Engineer: The target is the bacterial UPF0235 protein BWZ02_01255: MSTSPNPAAANTPAWLRPHSNGVLLRLHVQPRAGRTEVCGEFGDRLKLRVAGPPVDNKANREIIAFLAKALAVSRGEITIVRGETGRDKDVLAHGVTAAAAAAALRT

The starting nanobody, numbered sequentially, is: QVQLQESGGGLVQPGGSLRLSCAASGSISGYHIVGWYRQAPGKQREPVAISKRGYPLEYAEPVKGRFTISRDNAQNKVYLQMNSLKPEDTAVYYCWLYRGRGGSESWGQGTQVTVSS

In silico complex, binder last:
């Protein structure tokens, strides 16, 4: 019978970092896709194709909606904290565990 | 927050089958993601099979076509059927539930699966 496991060493993907009250997701975003989907990794970032044109709030709203659904949290718990106007974005997801983010956003 | 206990592990020859069971101390119907992880010696814990509400079942590439996750909400159990087992499937297998909203998750204590001739 297996005993209680020793806690595993930190084994998060490079694009996924623990953060107080949640996780930080490091994204590389590619707009003008037919649908929003996780598309592997680009360097140390998670590549996300994003539906629709790369105009102002539309791409960011699509990213927030996609992540909220995938991570089973409300949109208000997803915040783009860096790169709001760029393709490389850092996104804070409140109330999300590292295991949940890795499972929900697997490549 | 439920307590989880895995069972069904053991020693099996290559090509064999095992069915892992995860018993929860309470209702699992409110959990958005349920899954199985594994950790082989010297490796990181990795997701194996994931059932996410509203999405198709997801499997790690090495186990596709061989493993099947299922759950029984009435009995508060999650299962992993493992067929055509290979030595590289040797690991401790963990049941995992994620509630969503608020980030609550529960892990089982693990059950050892050893595939060896």
């Amino acid at each position: 019978m297996s005993t209680s496991p020793n806690p595993a060493a930190a084994n998060t993907p490079a694009w996924l970092r623990p953060h107080s009250n949640g996780v930080l997701l490091r994204l590389h975003v590619q707009p003008r896709a037919g649908r929003t989907e996780v598309c592997g990794e680009f360097g140390d970032r998670l590549k996300l194709r994003v539906a629709g044109p790369p105009v102002d709030n539309k791409a960011n709203r699509e990213i927030i909606a996609f992540l909220a659904k995938a991570l089973a949290v409300s949109r208000g718990e997803i915040t783009i904290v860096r790169g709001e106007t760029g393709r490389d974005k850092d996104v804070l997801a409140h109330g999300v565990t590292a295991a949940a983010a890795a499972a929900a956003l697997r490549t | 927050q439920v307590q989880l206990q895995e069972s069904g592990g053991g020693l099996v020859q290559p090509g064999g089958s095992l069915r892992l069971s995860c018993a929860a101390s309470g209702s699992i119907s409110g959990y958005h993601i349920v899954g199985w992880y594994r950790q082989a010696p010297g490796k990181q814990r990795e997701p194996v099979a994931i059932s996410k509400r509203g999405y198709p079942l997801e499997y790690a590439e090495p186990v596709k076509g061989r493993f099947t996750i299922s759950r029984d909400n009435a009995q508060n159990k999650v299962y992993l059927q493992m067929n055509s087992l290979k030595p590289e499937d040797t690991a401790v297998y963990y049941c995992w539930l994620y509630r969503g909203r608020g980030g609550s998750e529960s892990w089982g204590q693990g059950t050892q699966v050893t595939v060896s001739s």

Analyst: All structures and binding outcomes here are computed, and none has been measured.

Engineer: The binder's Trp96 rests on target Ala99, Ala100 and Ala103, Gly100 grazes Ala72, and Gly103 shares a backbone hydrogen bond with Gly95. Would Trp96 to Met, Gly100 to Met and Gly103 to Thr compromise its hold?

Analyst: Yes, likely severely. No reliable pose emerges, so lost aromatic packing cannot be separated from crowding at the glycines.

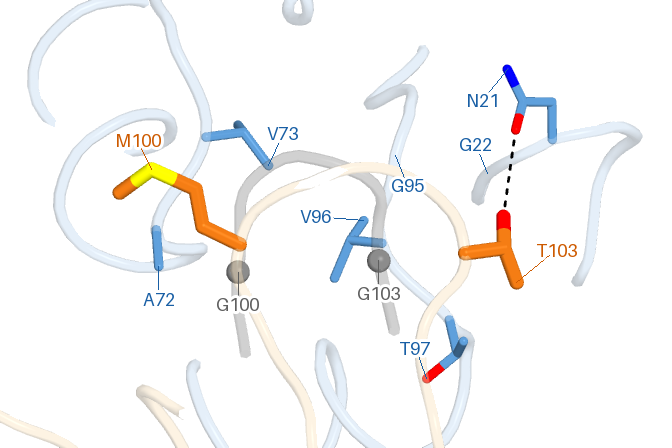
Gly100 to Met and Gly103 to Thr near target Ala72 and Gly95, with old side chains gray, new ones orange and target residues blue. Here and below, any dashes link polar atoms that lie close in one sampled model; the text follows the consensus of the predictions, so the two can differ.

Engineer: Binder Lys52 hydrogen-bonds to target Ala104's backbone, Tyr55 lies against Lys69, and Gly102 brushes Gly95. Is binding better or worse with Lys52 to Gly, Tyr55 to Trp and Gly102 to Thr?

Analyst: Far worse, by prediction. The binder has no dependable placement, leaving the cause open.

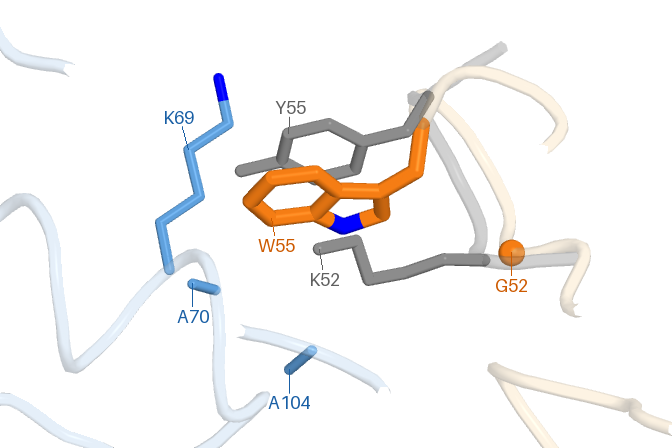
Tyr55 to Trp and Lys52 to Gly, overlaid on the incumbent's pose near target Lys69 and Ala104.

Engineer: Do Tyr55 to Leu and Gly100 to Arg, beside target Lys69 and Ala72 respectively, push affinity up or down?

Analyst: Sharply down, it is predicted, with no credible pose. Losing the ring or burdening the CDR3 loop with a long, charged side chain could be responsible.

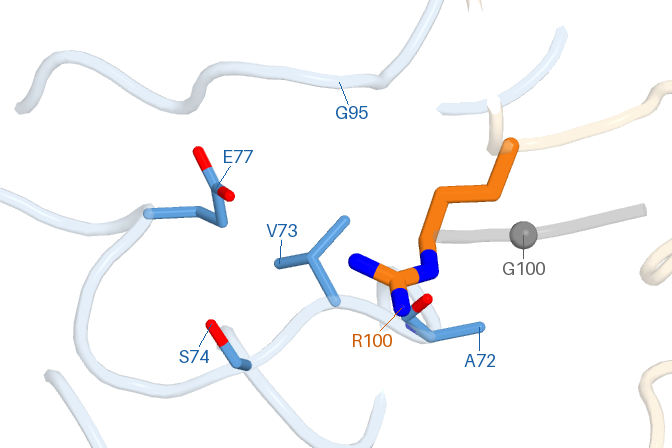
Gly100 to Arg near target Ala72 and Glu77.

Engineer: Binder Glu105 touches and hydrogen-bonds to target Thr97. Tell me what Glu105 to Tyr does to affinity, alongside Trp96 to Met on the target's alanines and Gly102 to Thr by its Gly95.

Analyst: The combination greatly lowers predicted affinity. The geometry is uncertain, but it may sacrifice both a polar contact and broad packing.

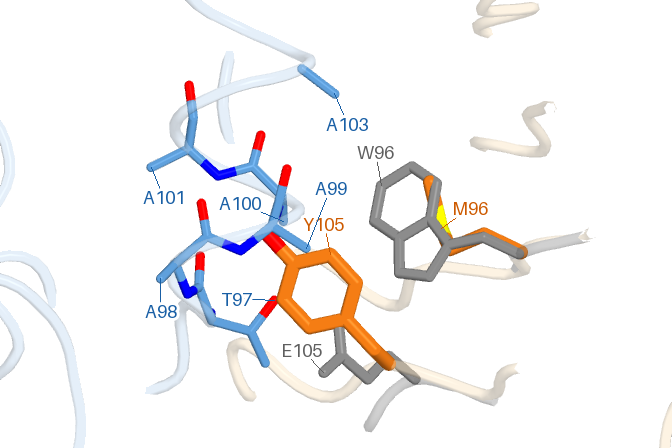
Glu105 to Tyr and Trp96 to Met, overlaid on the incumbent's pose near target Thr97 and Ala99.

Engineer: Binder Tyr98 hydrogen-bonds to target Leu71's backbone and touches Ala100, Ile33 skims Ala70 and Ala104, and Gly100 grazes Ala72. Do Ile33 to Leu, Tyr98 to Leu and Gly100 to Ala leave binding intact?

Analyst: No, modelled binding suffers badly, with no convincing pose. Leucine lacks tyrosine's hydrogen-bonding hydroxyl, which may contribute.

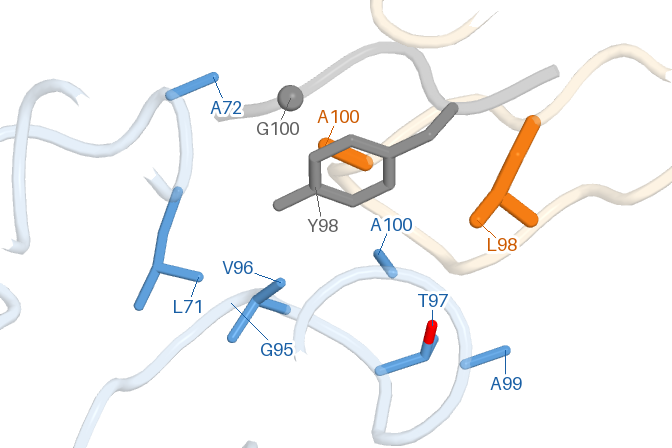
Tyr98 to Leu and Gly100 to Ala near target Leu71 and Ala72.

Engineer: Would Lys52 to Met, Tyr55 to Asp and Gly100 to Ser, facing target Ala104, Lys69 and Ala72 respectively, loosen the hold?

Analyst: Yes, a large loss is expected. Methionine cannot supply lysine's hydrogen bond, though without a trustworthy pose that explanation is tentative.

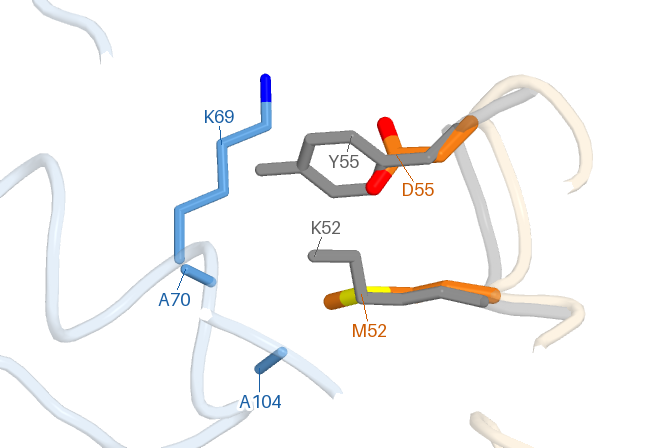
Lys52 to Met and Tyr55 to Asp, overlaid on the incumbent's pose near target Lys69 and Ala104.

Engineer: Binder Tyr55 meets target Lys69, while Glu58 hardly reaches Ala103 and Arg106. Are Tyr55 to Phe and Glu58 to Gln better or worse for binding?

Analyst: Worse, as computed. Phe55 contacts target Phe66, Lys69 and Ala70, and Gln58 hydrogen-bonds to Arg106's backbone. These added contacts don't explain the decline.

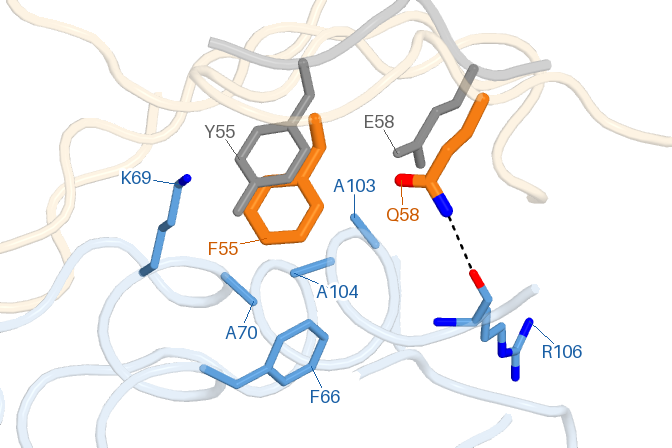
Tyr55 to Phe and Glu58 to Gln near target Phe66, Lys69 and Arg106.

Engineer: Binder Tyr59 brushes target Arg106. Which way does affinity move with Tyr59 to His, plus Tyr55 to Gly by target Lys69 and Trp96 to Phe on the alanines?

Analyst: Down, in the prediction. Gly55 and His59 make no lasting contact, and Phe96 keeps target Ala99 and Ala100 but loses Ala103. Those losses may outweigh new contacts from binder His32 and Ile33.

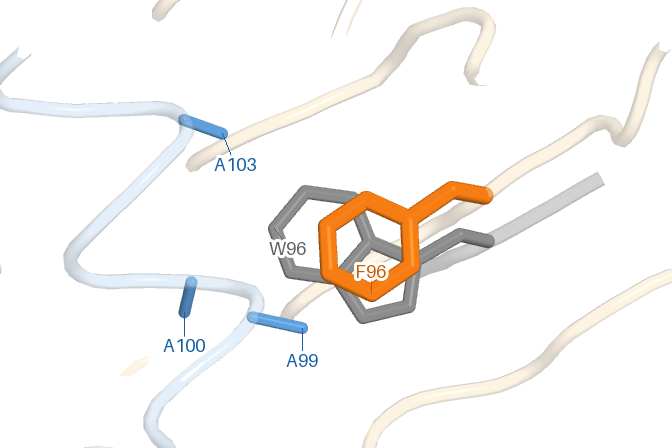
Trp96 to Phe near target Ala99, Ala100 and Ala103.

Engineer: Binder Arg101 shares a backbone hydrogen bond with target Ala72. What does Arg101 to Pro do, with Tyr55 to Lys by target Lys69 and Trp96 to Phe on the alanines?

Analyst: Together they lower expected affinity steeply, leaving no reliable pose. Proline lacks a backbone NH and restricts the loop, while the two lysines might repel.

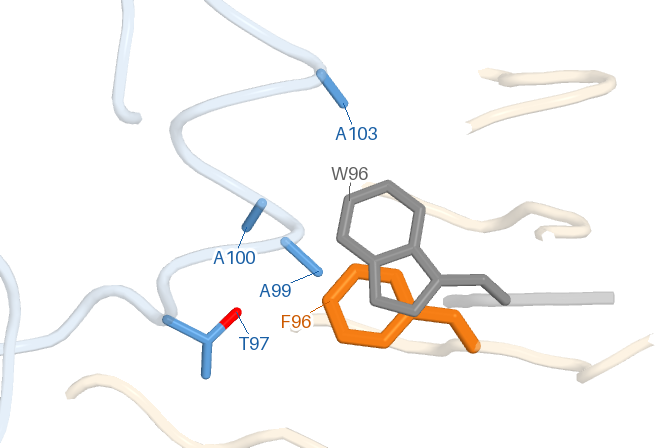
Trp96 to Phe near target Thr97, Ala99, Ala100 and Ala103.

Engineer: Does binding survive Tyr98 to Phe, at the hydrogen bond to target Leu71, together with Gly102 to Thr beside target Gly95?

Analyst: No, it is predicted to be heavily impaired, and the placement is unresolved. The missing hydroxyl is a suspect, but so is the branched threonine.

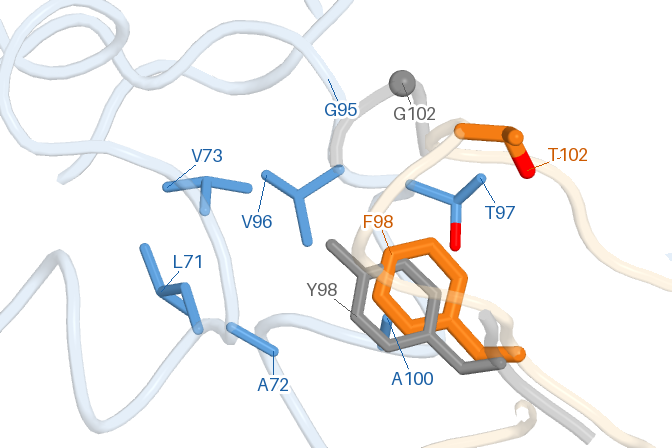
Tyr98 to Phe and Gly102 to Thr near target Leu71 and Gly95.

Engineer: Would Lys52 to Gln and Arg101 to Gly, at the hydrogen bonds to target Ala104 and Ala72, compromise the hold?

Analyst: Unlikely; the modelled hold tightens, and this design becomes the incumbent. The pose shifts, with Gln52 touching target Ala104 and joining binder His32 in hydrogen-bonding to Ala70's backbone. Gly101 keeps the Ala72 bond, which needs no side chain, and binder Ile50 reaches Arg106. The shift may seat the binder better, though neither mutation is tested alone.

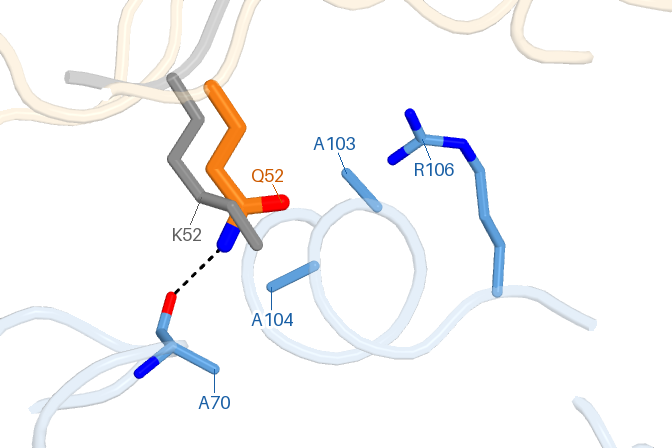
Lys52 to Gln near target Ala70 and Ala104.

Engineer: Binder Ile33 now grazes target Ala100 and Ala104, and Glu58 forms a salt bridge with Arg106. Do Ile33 to Met and Glu58 to Thr leave binding better or worse than the incumbent's?

Analyst: Better, by prediction, so both carry forward. Met33 settles against those alanines, whose small methyl groups plausibly suit a flexible, nonpolar partner. Thr58 gives up the salt bridge, and binder Pro47 replaces Ile50 against Arg106. Binder Tyr37 and Trp107 gain packing on Ala99.

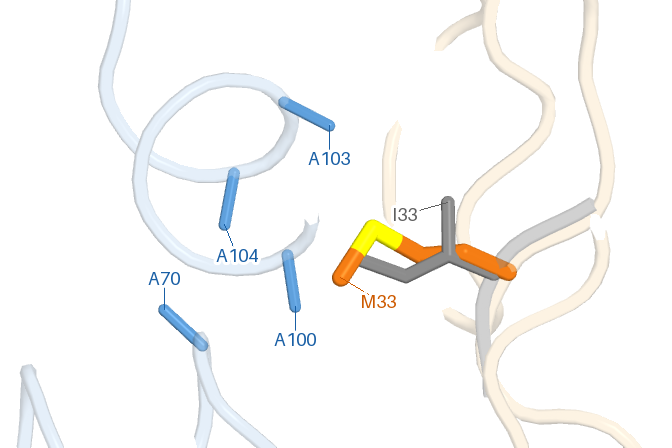
Ile33 to Met near target Ala100 and Ala104.

Engineer: Binder Ile50 sits on target Ala103, and Tyr55 now on Ala70. Do Ile50 to Trp and Tyr55 to Thr push affinity up or down?

Analyst: Down, as modelled. Trp50 spans target Ala103 and Arg106, but Thr55 loses contact. Either bulk at 50 or the lost ring at 55 could be costly.

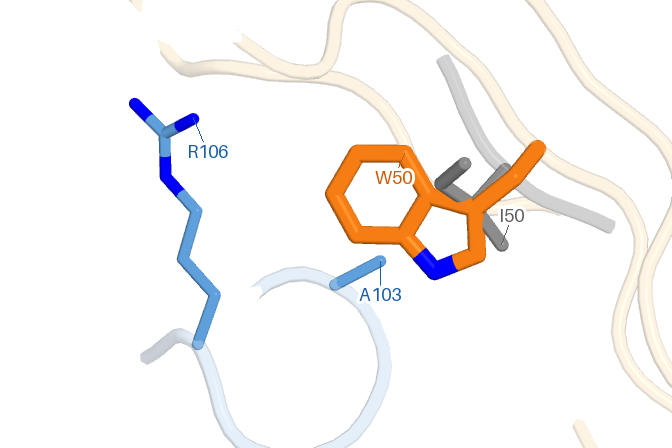
Ile50 to Trp near target Ala103 and Arg106.

Engineer: Binder His32 bonds to target Ala70 and touches Ala72, while Gly102 skims Val73 and Gly95. What do His32 to Met and Gly102 to Met do to affinity?

Analyst: They lower computed affinity greatly. Met32 still touches target Ala72, and Met102 reaches Asn21, Gly95, Val96 and Thr97. However, the hydrogen bonds from binder positions 32, 98 and 101 disappear, as does Tyr55's packing. The added contact apparently cannot replace them.

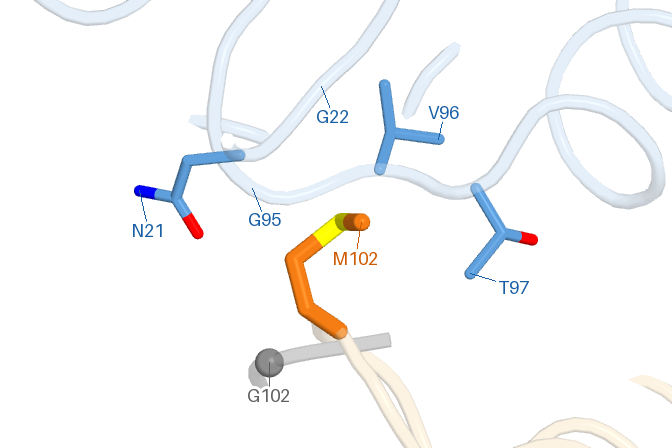
Gly102 to Met near target Asn21 and Gly95, with the earlier binder overlaid on the new pose.

Engineer: Binder Ser29, Thr58 and Ser104 have no persistent target contact. Do Ser29 to Ala, Thr58 to Trp and Ser104 to Tyr leave binding intact?

Analyst: Yes, and predicted binding improves, making this the incumbent. Trp58 lies against target Arg106, while Ala29 and Tyr104 stay uninvolved. Binder Gln109 gains Pro5, although Tyr37 loses Ala99 and Pro47 loses Arg106. An aromatic face suits arginine, so Trp58 is a plausible but unisolated contributor.

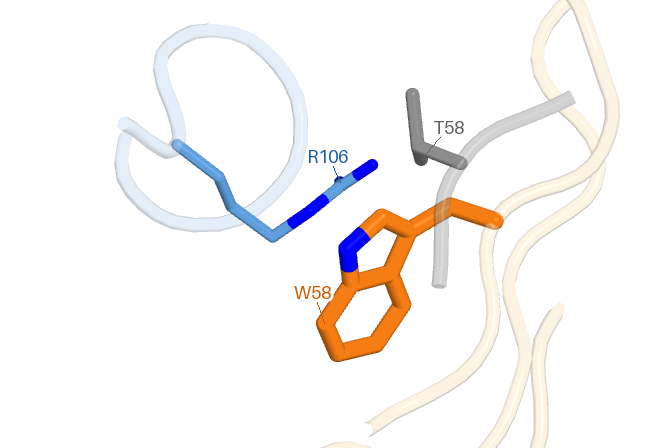
Thr58 to Trp near target Arg106.

Engineer: Binder Gly101 and Gly103 bond to the backbones of target Ala72 and Gly95. Would Gly101 to Ile and Gly103 to Gln weaken the hold?

Analyst: Yes, that is the prediction, so the incumbent stays. Ile101 keeps its bond, but Gln103 loses Gly95 and binder Gln109 leaves Pro5. Position 103 may need glycine's backbone freedom.

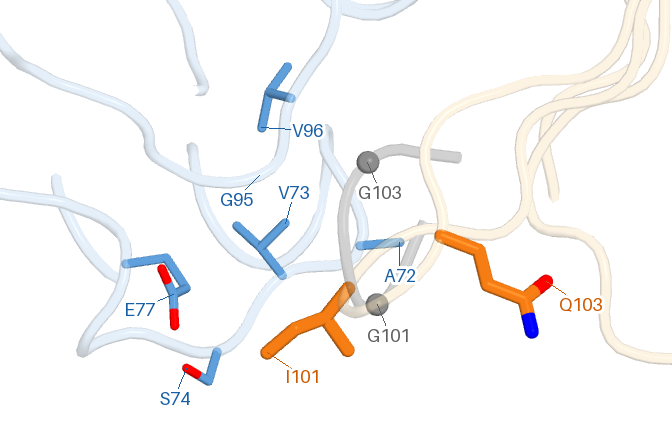
Gly101 to Ile and Gly103 to Gln near target Ala72 and Gly95.

Engineer: Which design is best overall?

Analyst: The one carrying Ser29 to Ala, Ile33 to Met, Lys52 to Gln, Glu58 to Trp by way of Thr, Arg101 to Gly and Ser104 to Tyr. It has a confidently modelled interface and is predicted to bind far better than the start: QVQLQESGGGLVQPGGSLRLSCAASGSIAGYHMVGWYRQAPGKQREPVAISQRGYPLWYAEPVKGRFTISRDNAQNKVYLQMNSLKPEDTAVYYCWLYRGGGGYESWGQGTQVTVSS

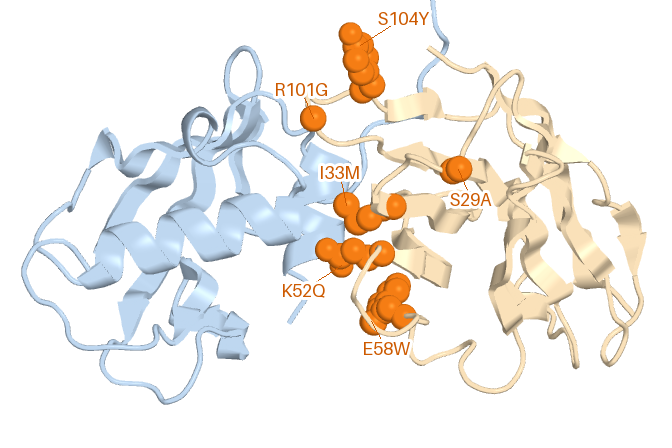
The final complex, with the target pale blue, the binder pale orange and the mutated side chains as orange spheres.

Engineer: What does this target want from a binder?

Analyst: The predictions favor nonpolar cover for its helical Ala99, Ala100, Ala103 and Ala104, supplied by binder Met33, Ile50 and Trp96, with aromatic Trp58 against target Arg106. They also favor hydrogen bonds to the target's backbone, from the polar side chains of His32 and Gln52 to Ala70, from Tyr98 to Leu71, and from the backbones of Gly101 and Gly103 to Ala72 and Gly95. Binder Glu105 adds a bond to Thr97.

They discourage shrinking binder Trp96, removing Tyr98's hydroxyl, replacing Tyr55, or enlarging the glycines at 100, 102 and 103. Those mutations always come with others, so each warning is tentative. Above all, the predictions argue against trading the hydrogen bonds to the target's backbone for extra packing.